The target is an AMP-binding enzyme C-terminal domain-containing protein from Euteleosteomorpha.

Target sequence: MIIRRGENIYPAEIEQFLHTHPKVQEAQVIGVRDERMGEQVCACIRLKEGQDCSREEIRDFCKGQISHFKIPHYVCVCDSYPLTASGRSRRSN

Starting binder sequence: PSLEEELRENEKFLRVVKRTIRRVSSQLDRLEDNPNRSPAESREYAMLFREAGRPDVVRNTLKFHIRKLKRALQ

Modelled complex:
Amino acid sequence: MIIRRGENIYPAEIEQFLHTHPKVQEAQVIGVRDERMGEQVCACIRLKEGQDCSREEIRDFCKGQISHFKIPHYVCVCDSYPLTASGRSRRSN
Amino acid sequence: PSLEEELRENEKFLRVVKRTIRRVSSQLDRLEDNPNRSPAESREYAMLFREAGRPDVVRNTLKFHIRKLKRALQ
């Protein structure tokens, strides 16, 4: 998903950065669009087994290391993900 | 932040994700229905198609976490 308010932001780039956090097992990042607030970065974080980490710790980890506009606005920190729902399946290219 | 504030924040997050799912789905449908896609539209389609499942996974994770928060507040 590309965020286009004056910058191209790629979710995978932000996921790769979040994976460098010592407590993070998996990060799922999306860009969302708000008509009034513009593009926002959103992240769901699964922690490594036995770890404890707040959304504030995740945001603090980002500060000074990535551009302010790439720091996730909405953060959900979970110790597990549910069973994955099927993504969109398309029949054509 | 209190459990109530966390729930409110995650419900706002879920609403934003649901809007994104609808927007991405509509964009994919439009692009799939156009046999004369420009090179720019074809790049957009490939990108959206590759990324189309991300919002669904995020939505499901949020719904699971919101259910946990609601149970904790009972």
């Amino acid at each position: 998903m590309i965020i286009r308010r004056g910058e191209n932001i790629y979710p995978a780039e932000i996921e790769q950065f979040l994976h460098t956090h010592p407590k993070v097992q998996e990060a799922q990042v999306i860009g969302v669009r708000d008509e009034r607030m513009g593009e926002q970065v959103c992240a769901c974080i699964r922690l490594k087994e036995g770890q404890d980490c707040s959304r504030e710790e995740i945001r603090d980890f980002c500060k000074g290391q990535i551009s302010h506009f790439k720091i996730p606005h909405y953060v959900c920190v979970c110790d597990s993900y549910p069973l994955t729902a099927s993504g969109r399946s398309r029949r054509s290219n | 932040p209190s459990l109530e504030e966390e729930l409110r924040e995650n419900e706002k997050f879920l609403r934003v994700v649901k809007r994104t799912i609808r927007r991405v789905s509509s964009q994919l449908d439009r692009l799939e229905d156009n046999p004369n896609r420009s090179p720019a539209e074809s790049r957009e389609y490939a990108m959206l198609f590759r990324e189309a499942g991300r919002p669904d996974v995020v939505r499901n994770t949020l719904k699971f976490h919101i259910r946990k928060l609601k149970r904790a507040l009972q």

Nothing here is measured: the structures are computed, and every effect on binding is a judgment drawn from a model's assessment of the interface.

What happens with glutamine in place of the binder's Arg54 and aspartate in place of Leu62? On the target, Arg54 forms a salt bridge with Glu15, hydrogen-bonds to the Val29 backbone and touches Ile30, while Leu62 rests on Cys76.

Result: This step is predicted to be damaging, so the starting design remains the parent sequence, the best so far. The binder shifts, and Gln54 trades the salt bridge for a hydrogen bond. Asp62 puts a charge against Cys76, probably a poor substitute for nonpolar packing.

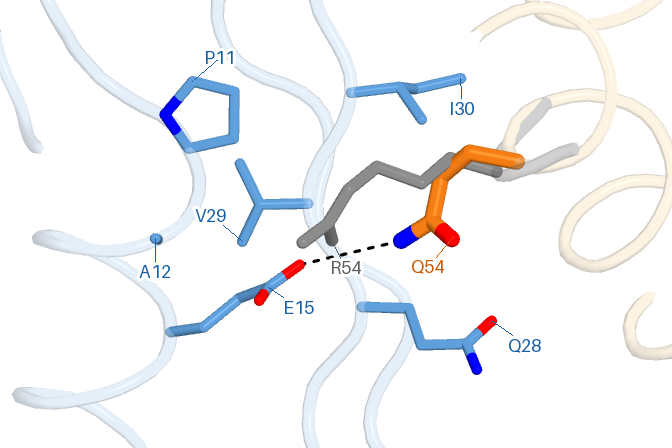
Glutamine in place of Arg54 near the target's Glu15, Val29 and Ile30, with the old side chain gray, the new one orange and target residues blue. Only one of the repeated predictions is pictured each time, with dashes for its possible hydrogen bonds; the text follows the consensus of the predictions, so the two can differ.

What about tyrosine in place of Arg23 and glutamate in place of His65? Arg23 lies against the target's Arg33, and His65 against its Cys76 and Cys78.

Result: The pair is predicted to be advantageous and enters the parent sequence. Both new residues keep those contacts. Removing a positive charge beside the target's Arg33 may help, perhaps outweighing the like charges of Glu65 and the target's Asp79.

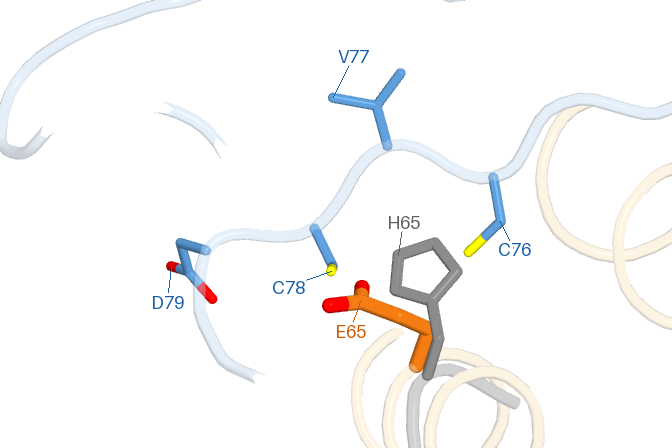
Glutamate in place of His65, with the target's Cys76, Cys78 and Asp79.

How does the binder fare with tryptophan in place of Lys12 and lysine in place of Ala52? Lys12 grazes the target's Tyr74, and Ala52 sits against its Arg88.

Result: The prediction is damaging, and both mutations are dropped. Trp12 packs on Tyr74, but Lys52 finds no lasting partner, possibly repelled by Arg88. The binder moves, gaining salt bridges elsewhere while losing nonpolar contacts from its Val16 and Pro55.

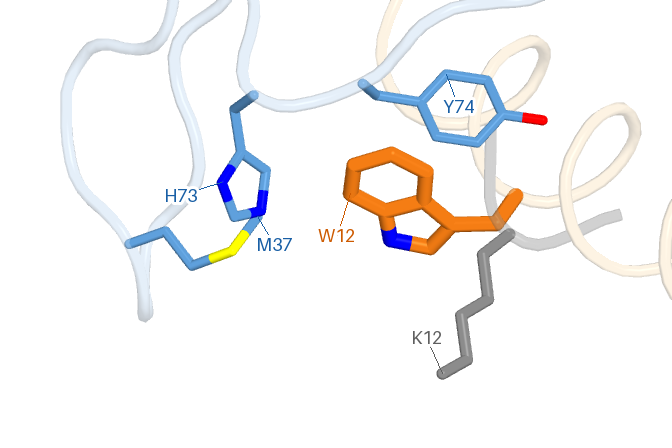
Tryptophan in place of Lys12, with the target's Met37, His73 and Tyr74.

What does methionine do in place of both Asn60 and Leu62? Asn60 has no regular partner, and Leu62 touches the target's Cys76.

Result: Predicted to be damaging, this step is discarded. Met60 only brushes the target's Pro82. Met62 reaches Cys44 as well as Cys76, but the binder's Phe13 loses Cys44, suggesting that the longer side chain competes with its neighbor.

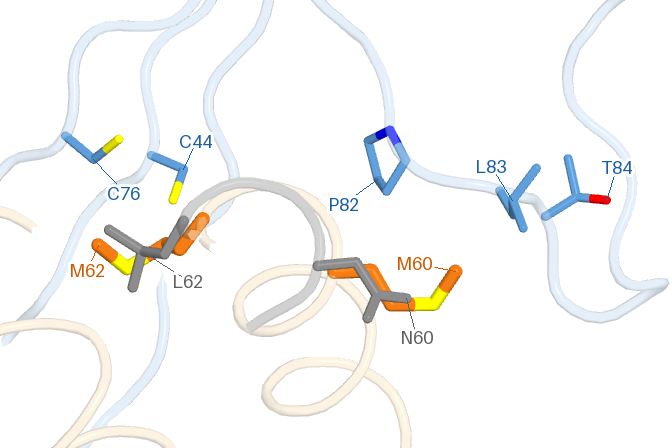
Methionines in place of Leu62 and Asn60, with the target's Cys44, Cys76 and Pro82.

What follows from tyrosine in place of Ala52 and aspartate in place of Asn60? Ala52 contacts the target's Arg88, while Asn60 holds nothing steadily.

Result: These mutations are predicted to be tolerated, with no real gain, so the parent sequence stays. In a shifted pose, Tyr52 hydrogen-bonds to the target's backbone at Arg90 and Arg91, and Asp60 skims Pro82 and Ala85. The new bonds may merely offset the lost Arg88 contact.

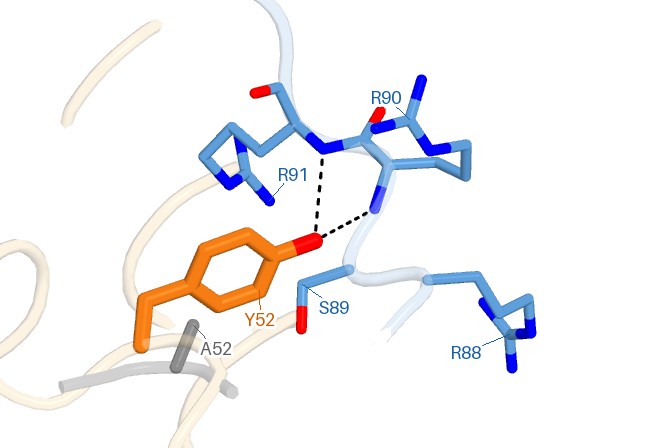
Tyrosine in place of Ala52, with the target's Arg88, Arg90 and Arg91.

How about aspartate in place of Glu9 and tryptophan in place of Leu62? Glu9 just reaches the target's Arg55, and Leu62 meets its Cys76.

Result: The step is predicted to be severely damaging and is set aside. Asp9 gains a salt bridge to Arg55, and Trp62 spreads over the target's Cys42, Cys44 and Tyr74 through Cys76. But the binder shifts and its Phe13 loses Cys42, Ala43 and Cys44, as though crowded out by the large ring.

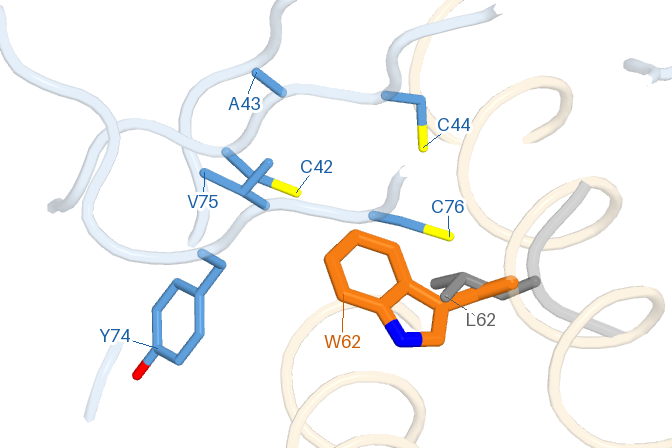
Tryptophan in place of Leu62, with the target's Cys42 to Cys44 and Tyr74 to Cys76.

What comes of isoleucine in place of Val58 and tyrosine in place of Glu65? Val58 packs against the target's Ile30 and Cys44, and Glu65 against its Cys76 and Cys78, near Asp79.

Result: The predicted effect is damaging, and neither is kept. Tyr65 retains both cysteines and Ile58 adds the target's Gln28, but the binder's Val17 comes off Ile30. Extra bulk may disturb an already close fit.

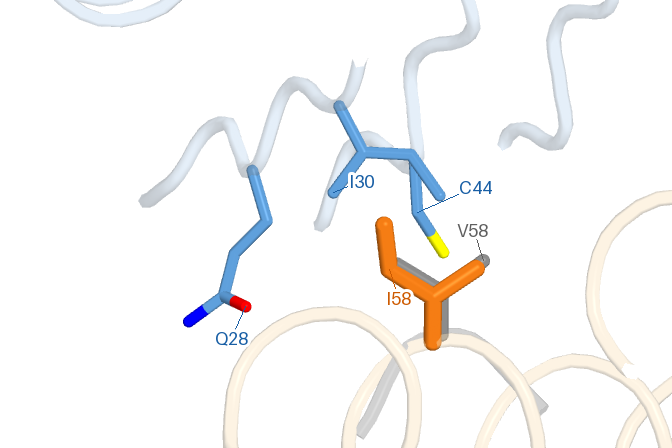
Isoleucine in place of Val58, with the target's Gln28, Ile30 and Cys44.

What if glutamine goes in place of Phe49 and tryptophan in place of Pro55? These touch the target's Arg90 and Ile30, respectively.

Result: The pair is predicted to be tolerated but is not adopted. Trp55 keeps Ile30 and hydrogen-bonds to the target's Gly31 backbone, while Gln49 disengages and the binder's Val17 loses Ile30. Gains and losses seem to cancel.

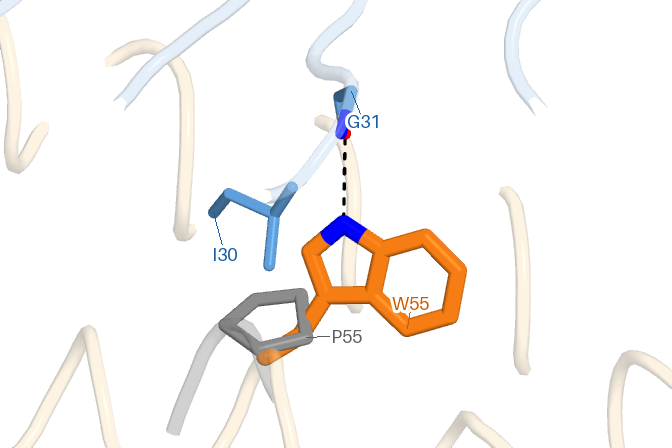
Tryptophan in place of Pro55, with the target's Ile30 and Gly31.

What is the effect of lysine in place of Glu51 and tyrosine in place of Ala52? Glu51 hardly touches the target's Met1, and Ala52 leans on its Arg88.

Result: This combination is predicted to be advantageous and becomes the new parent sequence. The binder repositions, and Lys51 forms a salt bridge with the target's Glu39. Tyr52 hydrogen-bonds to Glu39 too, packs on Gly31 and Arg33, and makes a backbone-to-backbone bond with Gly31, although the binder's Arg54 loses its salt bridge. Tyr52 brought no gain alongside Asp60, so its value may depend on the neighboring lysine.

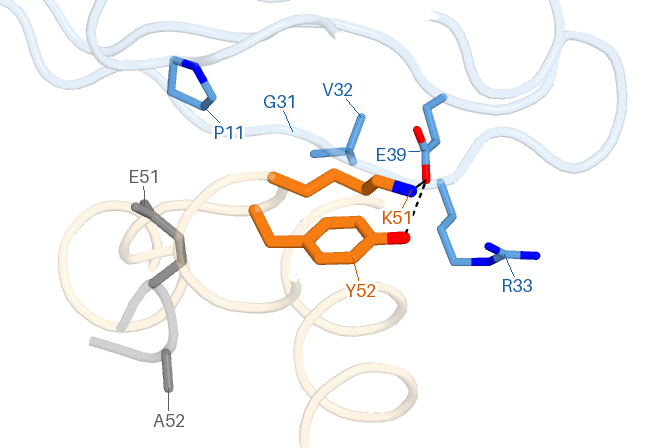
Lysine and tyrosine in place of Glu51 and Ala52, with the target's Gly31, Arg33 and Glu39 and the old binder laid onto the new pose.

How does the interface respond to asparagine in place of Glu6 and isoleucine in place of Tyr23? Glu6 makes a salt bridge with the target's Arg55, and Tyr23 lies on its Arg33.

Result: Together they are predicted to be tolerated, leaving the parent sequence as it is. Asn6 hydrogen-bonds to Arg55 and Ile23 still meets Arg33, so neither the charge nor the ring appears essential.

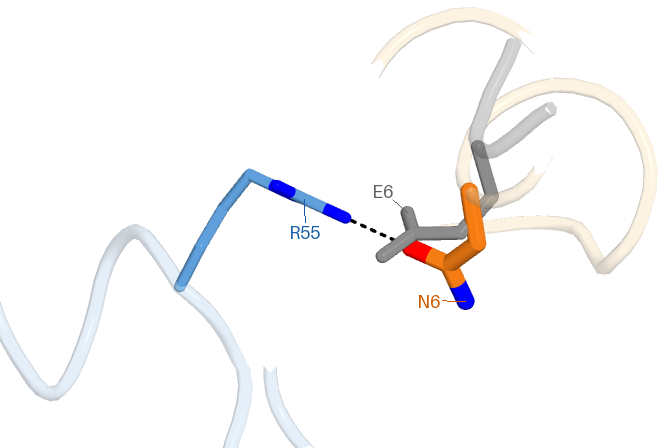
Asparagine in place of Glu6, with the target's Arg55.

What happens with histidine in place of Leu62 and glycine in place of Glu65? Both original residues touch the target's Cys76, and Glu65 also covers Cys78.

Result: Severe damage is predicted, and the step is rejected. The binder can no longer be placed reliably, so any explanation is tentative. Histidine brings polarity to a nonpolar patch, while glycine removes a side chain and tends to loosen helices.

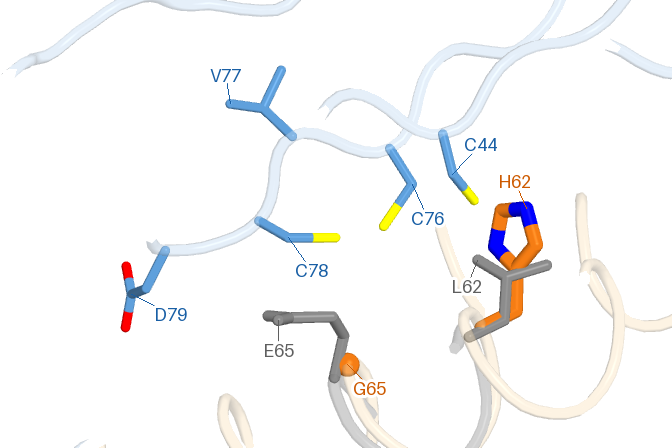
Histidine and glycine in place of Leu62 and Glu65, laid onto the earlier pose beside the target's Cys76 and Cys78.

What about histidine in place of Val17 and glutamate in place of Lys51? Val17 touches the target's Ile30, and Lys51 pairs with its Glu39.

Result: These are predicted to be highly damaging and go no further. No trustworthy arrangement emerges. Glu51 would face a like charge at Glu39, and histidine may fit poorly against Ile30; either could be responsible.

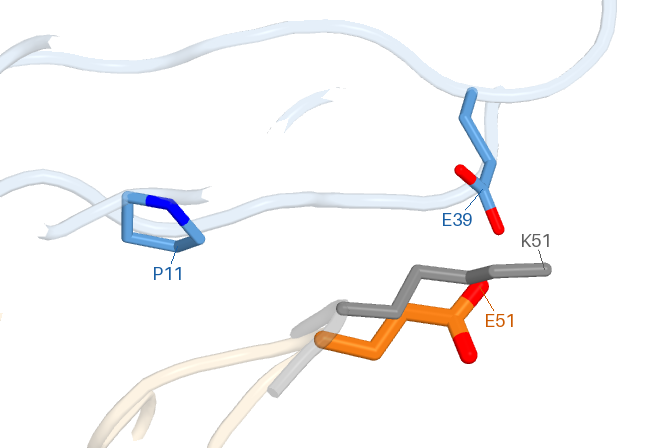
Glutamate in place of Lys51, with the target's Pro11 and Glu39.

What does tryptophan do in place of both Thr20 and Leu62? Thr20 packs on the target's Val32 and hydrogen-bonds to its Arg33 backbone, while Leu62 sits on Cys76.

Result: The step is predicted to be very damaging, and the parent sequence stands. The binder's position becomes uncertain. Both rings may be too large for their sites, and Thr20's hydroxyl is gone.

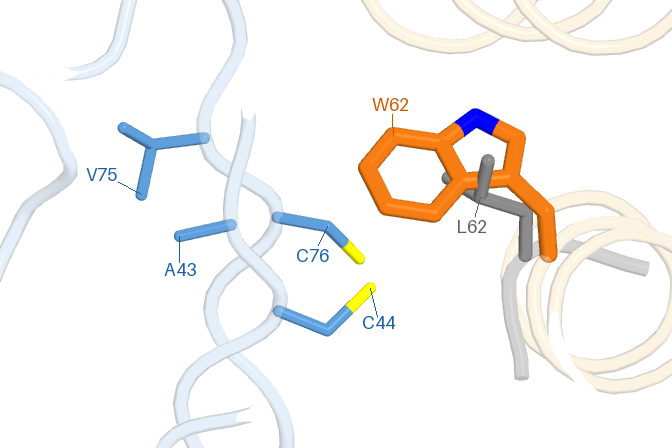
Tryptophan in place of Leu62, laid onto the earlier pose beside the target's Ala43, Cys44, Val75 and Cys76.

What follows from tyrosine in place of Glu9 and isoleucine in place of Thr61? Glu9 rests against the target's Arg55, and Thr61 against its Cys44.

Result: The mutations are predicted to be advantageous, and both join the parent sequence. Tyr9 packs on the target's Arg55 and Tyr74 and hydrogen-bonds to its Val75 backbone. Ile61 covers Cys44, Tyr81 and Pro82. Although the binder's Val16 leaves Tyr74, each mutation plausibly buries more nonpolar surface.

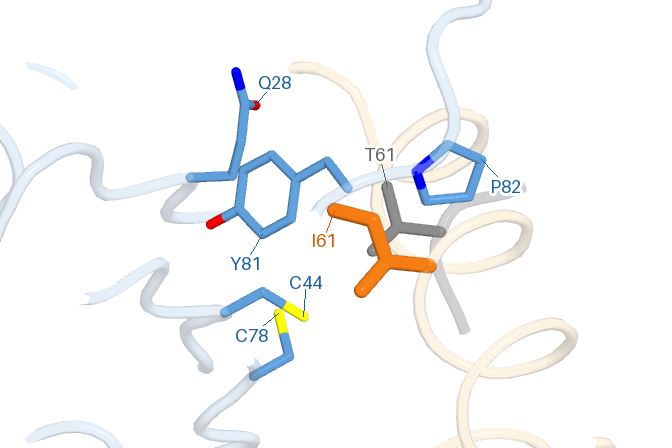
Isoleucine in place of Thr61, with the target's Cys44, Tyr81 and Pro82.

How about lysine in place of Pro1 and asparagine in place of Asp56? Pro1 grazes the target's Arg55, and Asp56 has no consistent contact.

Result: This is predicted to be damaging and is not kept. Both new residues barely reach the target, yet the binder shifts. Its Arg54 regains the Glu15 salt bridge, while its Phe13, Val17 and Met47 lose the target's Cys44, Ile30 and Tyr10, respectively. The mutated residues' own contacts do not explain the movement.

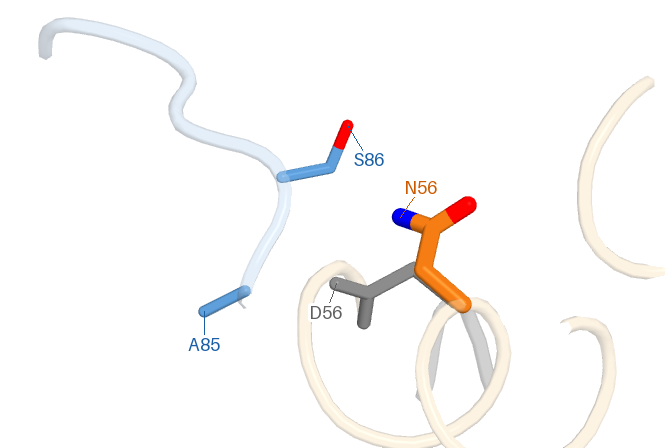
Asparagine in place of Asp56, with the target's Ala85 and Ser86.

What if methionine goes in place of both Lys12 and Tyr52? Lys12 lies along the target's Tyr74, while Tyr52 packs on its Gly31 and Arg33 and bonds to the Gly31 backbone.

Result: A damaging effect is predicted, so both original residues stay. Met12 keeps Tyr74, but Met52 only brushes the target's Arg90, and the binder's Arg50 leaves Tyr10. Losing the tyrosine's hold is the likelier cause.

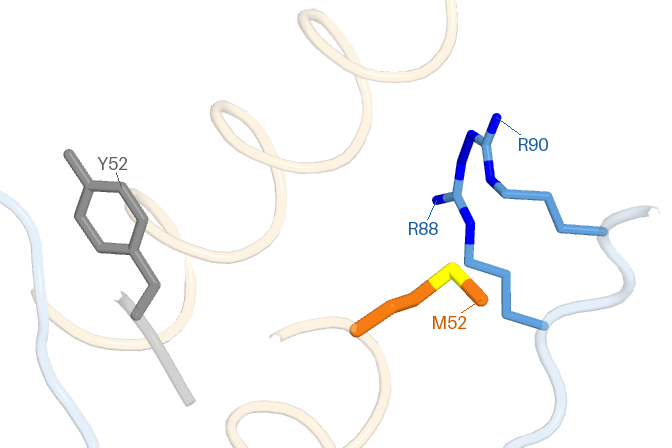
Methionine in place of Tyr52, with the target's Arg88 and Arg90 and the old binder laid onto the new pose.

What comes of tyrosine in place of Pro1 and glutamate in place of Phe13? Pro1 skims the target's Arg55, while Phe13 nestles among its Cys42, Ala43, Cys44, Tyr74, Val75 and Cys76.

Result: The pair is predicted to be profoundly damaging and is discarded. Tyr1 grazes the target's Arg36, Glu13 holds nothing, and the shifted binder's Tyr9 and Lys12 both lose Tyr74. A carboxylate probably cannot replace the ring in this hydrophobic site.

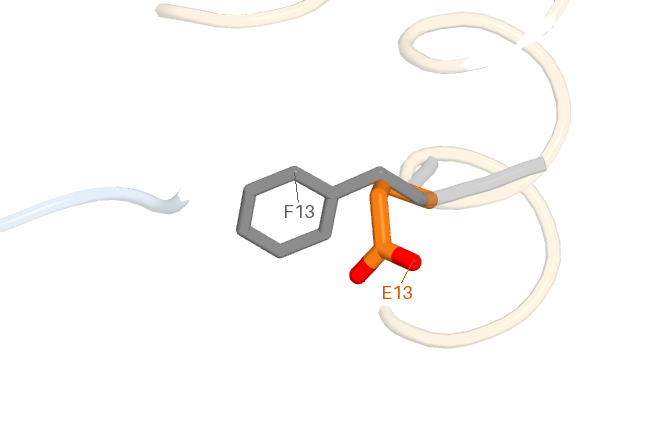
Glutamate in place of Phe13, with the old binder laid onto the new pose and no target residue near enough to draw.

What is the effect of lysine in place of both Glu6 and Tyr9? Glu6 pairs with the target's Arg55, and Tyr9 engages its Arg55, Tyr74 and Val75.

Result: Predicted to be damaging, the lysines are dropped. Neither keeps a steady contact, likely because Arg55 repels them and the tyrosine's packing is lost.

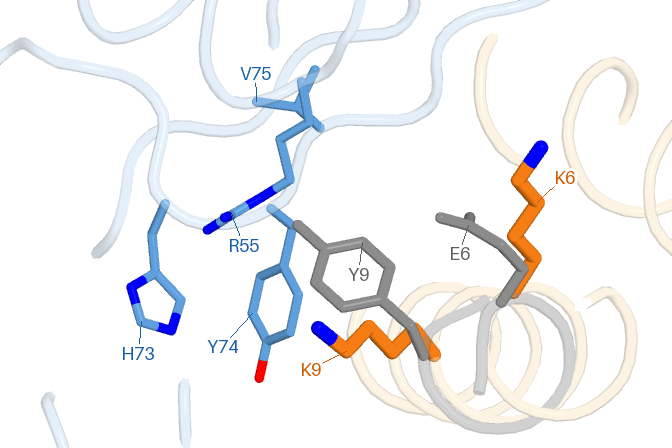
Lysines in place of Glu6 and Tyr9, with the target's Arg55, Tyr74 and Val75.

How does the binder fare with aspartate in place of Glu6 and isoleucine in place of Val57? Glu6 forms the salt bridge to the target's Arg55, and Val57 touches its Gln28 and Ala85.

Result: The step is predicted to be tolerated, and the parent sequence is retained. Asp6 preserves the salt bridge, and Ile57 keeps Gln28 but not Ala85. Similar chemistry probably accounts for the similar outcome.

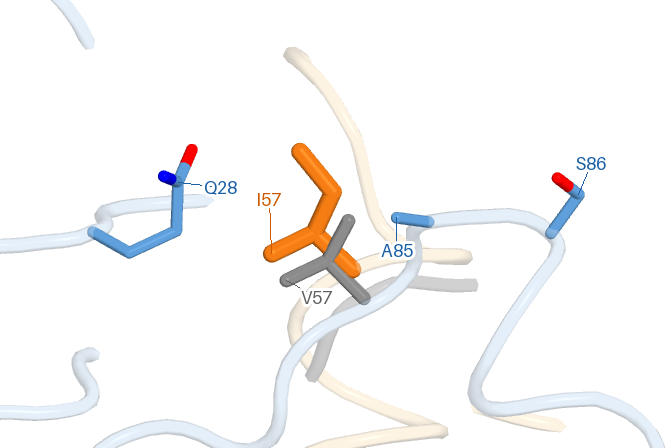
Isoleucine in place of Val57, with the target's Gln28, Ala85 and Ser86.

The best design overall carries Tyr9, Tyr23, Lys51, Tyr52, Ile61 and Glu65. It is predicted to bind far better than the starting design, with a confidently modelled interface.

Final binder sequence: PSLEEELRYNEKFLRVVKRTIRYVSSQLDRLEDNPNRSPAESREYAMLFRKYGRPDVVRNILKFEIRKLKRALQ

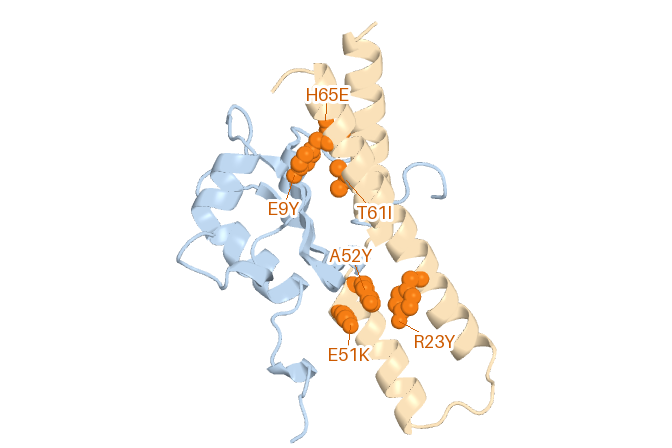
The final complex, with the target pale blue, the binder pale orange and side chains that differ from the start as orange spheres.

Because the mutations came in pairs, individual roles remain inferences. The predictions favor a snug hydrophobic core, with the binder's Phe13 on the target strands bearing Cys42 to Cys44 and Tyr74 to Cys76. Around it, they favor aliphatic binder side chains: Val17 and Val58 on the target's Ile30, Ile61 on its Cys44, Tyr81 and Pro82, and Leu62 on its Cys76. Every step that replaced Leu62 fared worse.

At the rim, the predictions favor tyrosines at binder positions 9 and 52, which combine packing with hydrogen bonds to the target's backbone, and a small polar Thr20 by its Val32 and Arg33. They also favor Lys51 opposite the target's Glu39, an acidic or neutral polar residue at position 6 opposite its Arg55, and an uncharged residue at position 23 beside its Arg33. They disfavor charges in the core, positive residues facing Arg55, and added bulk that displaces Phe13.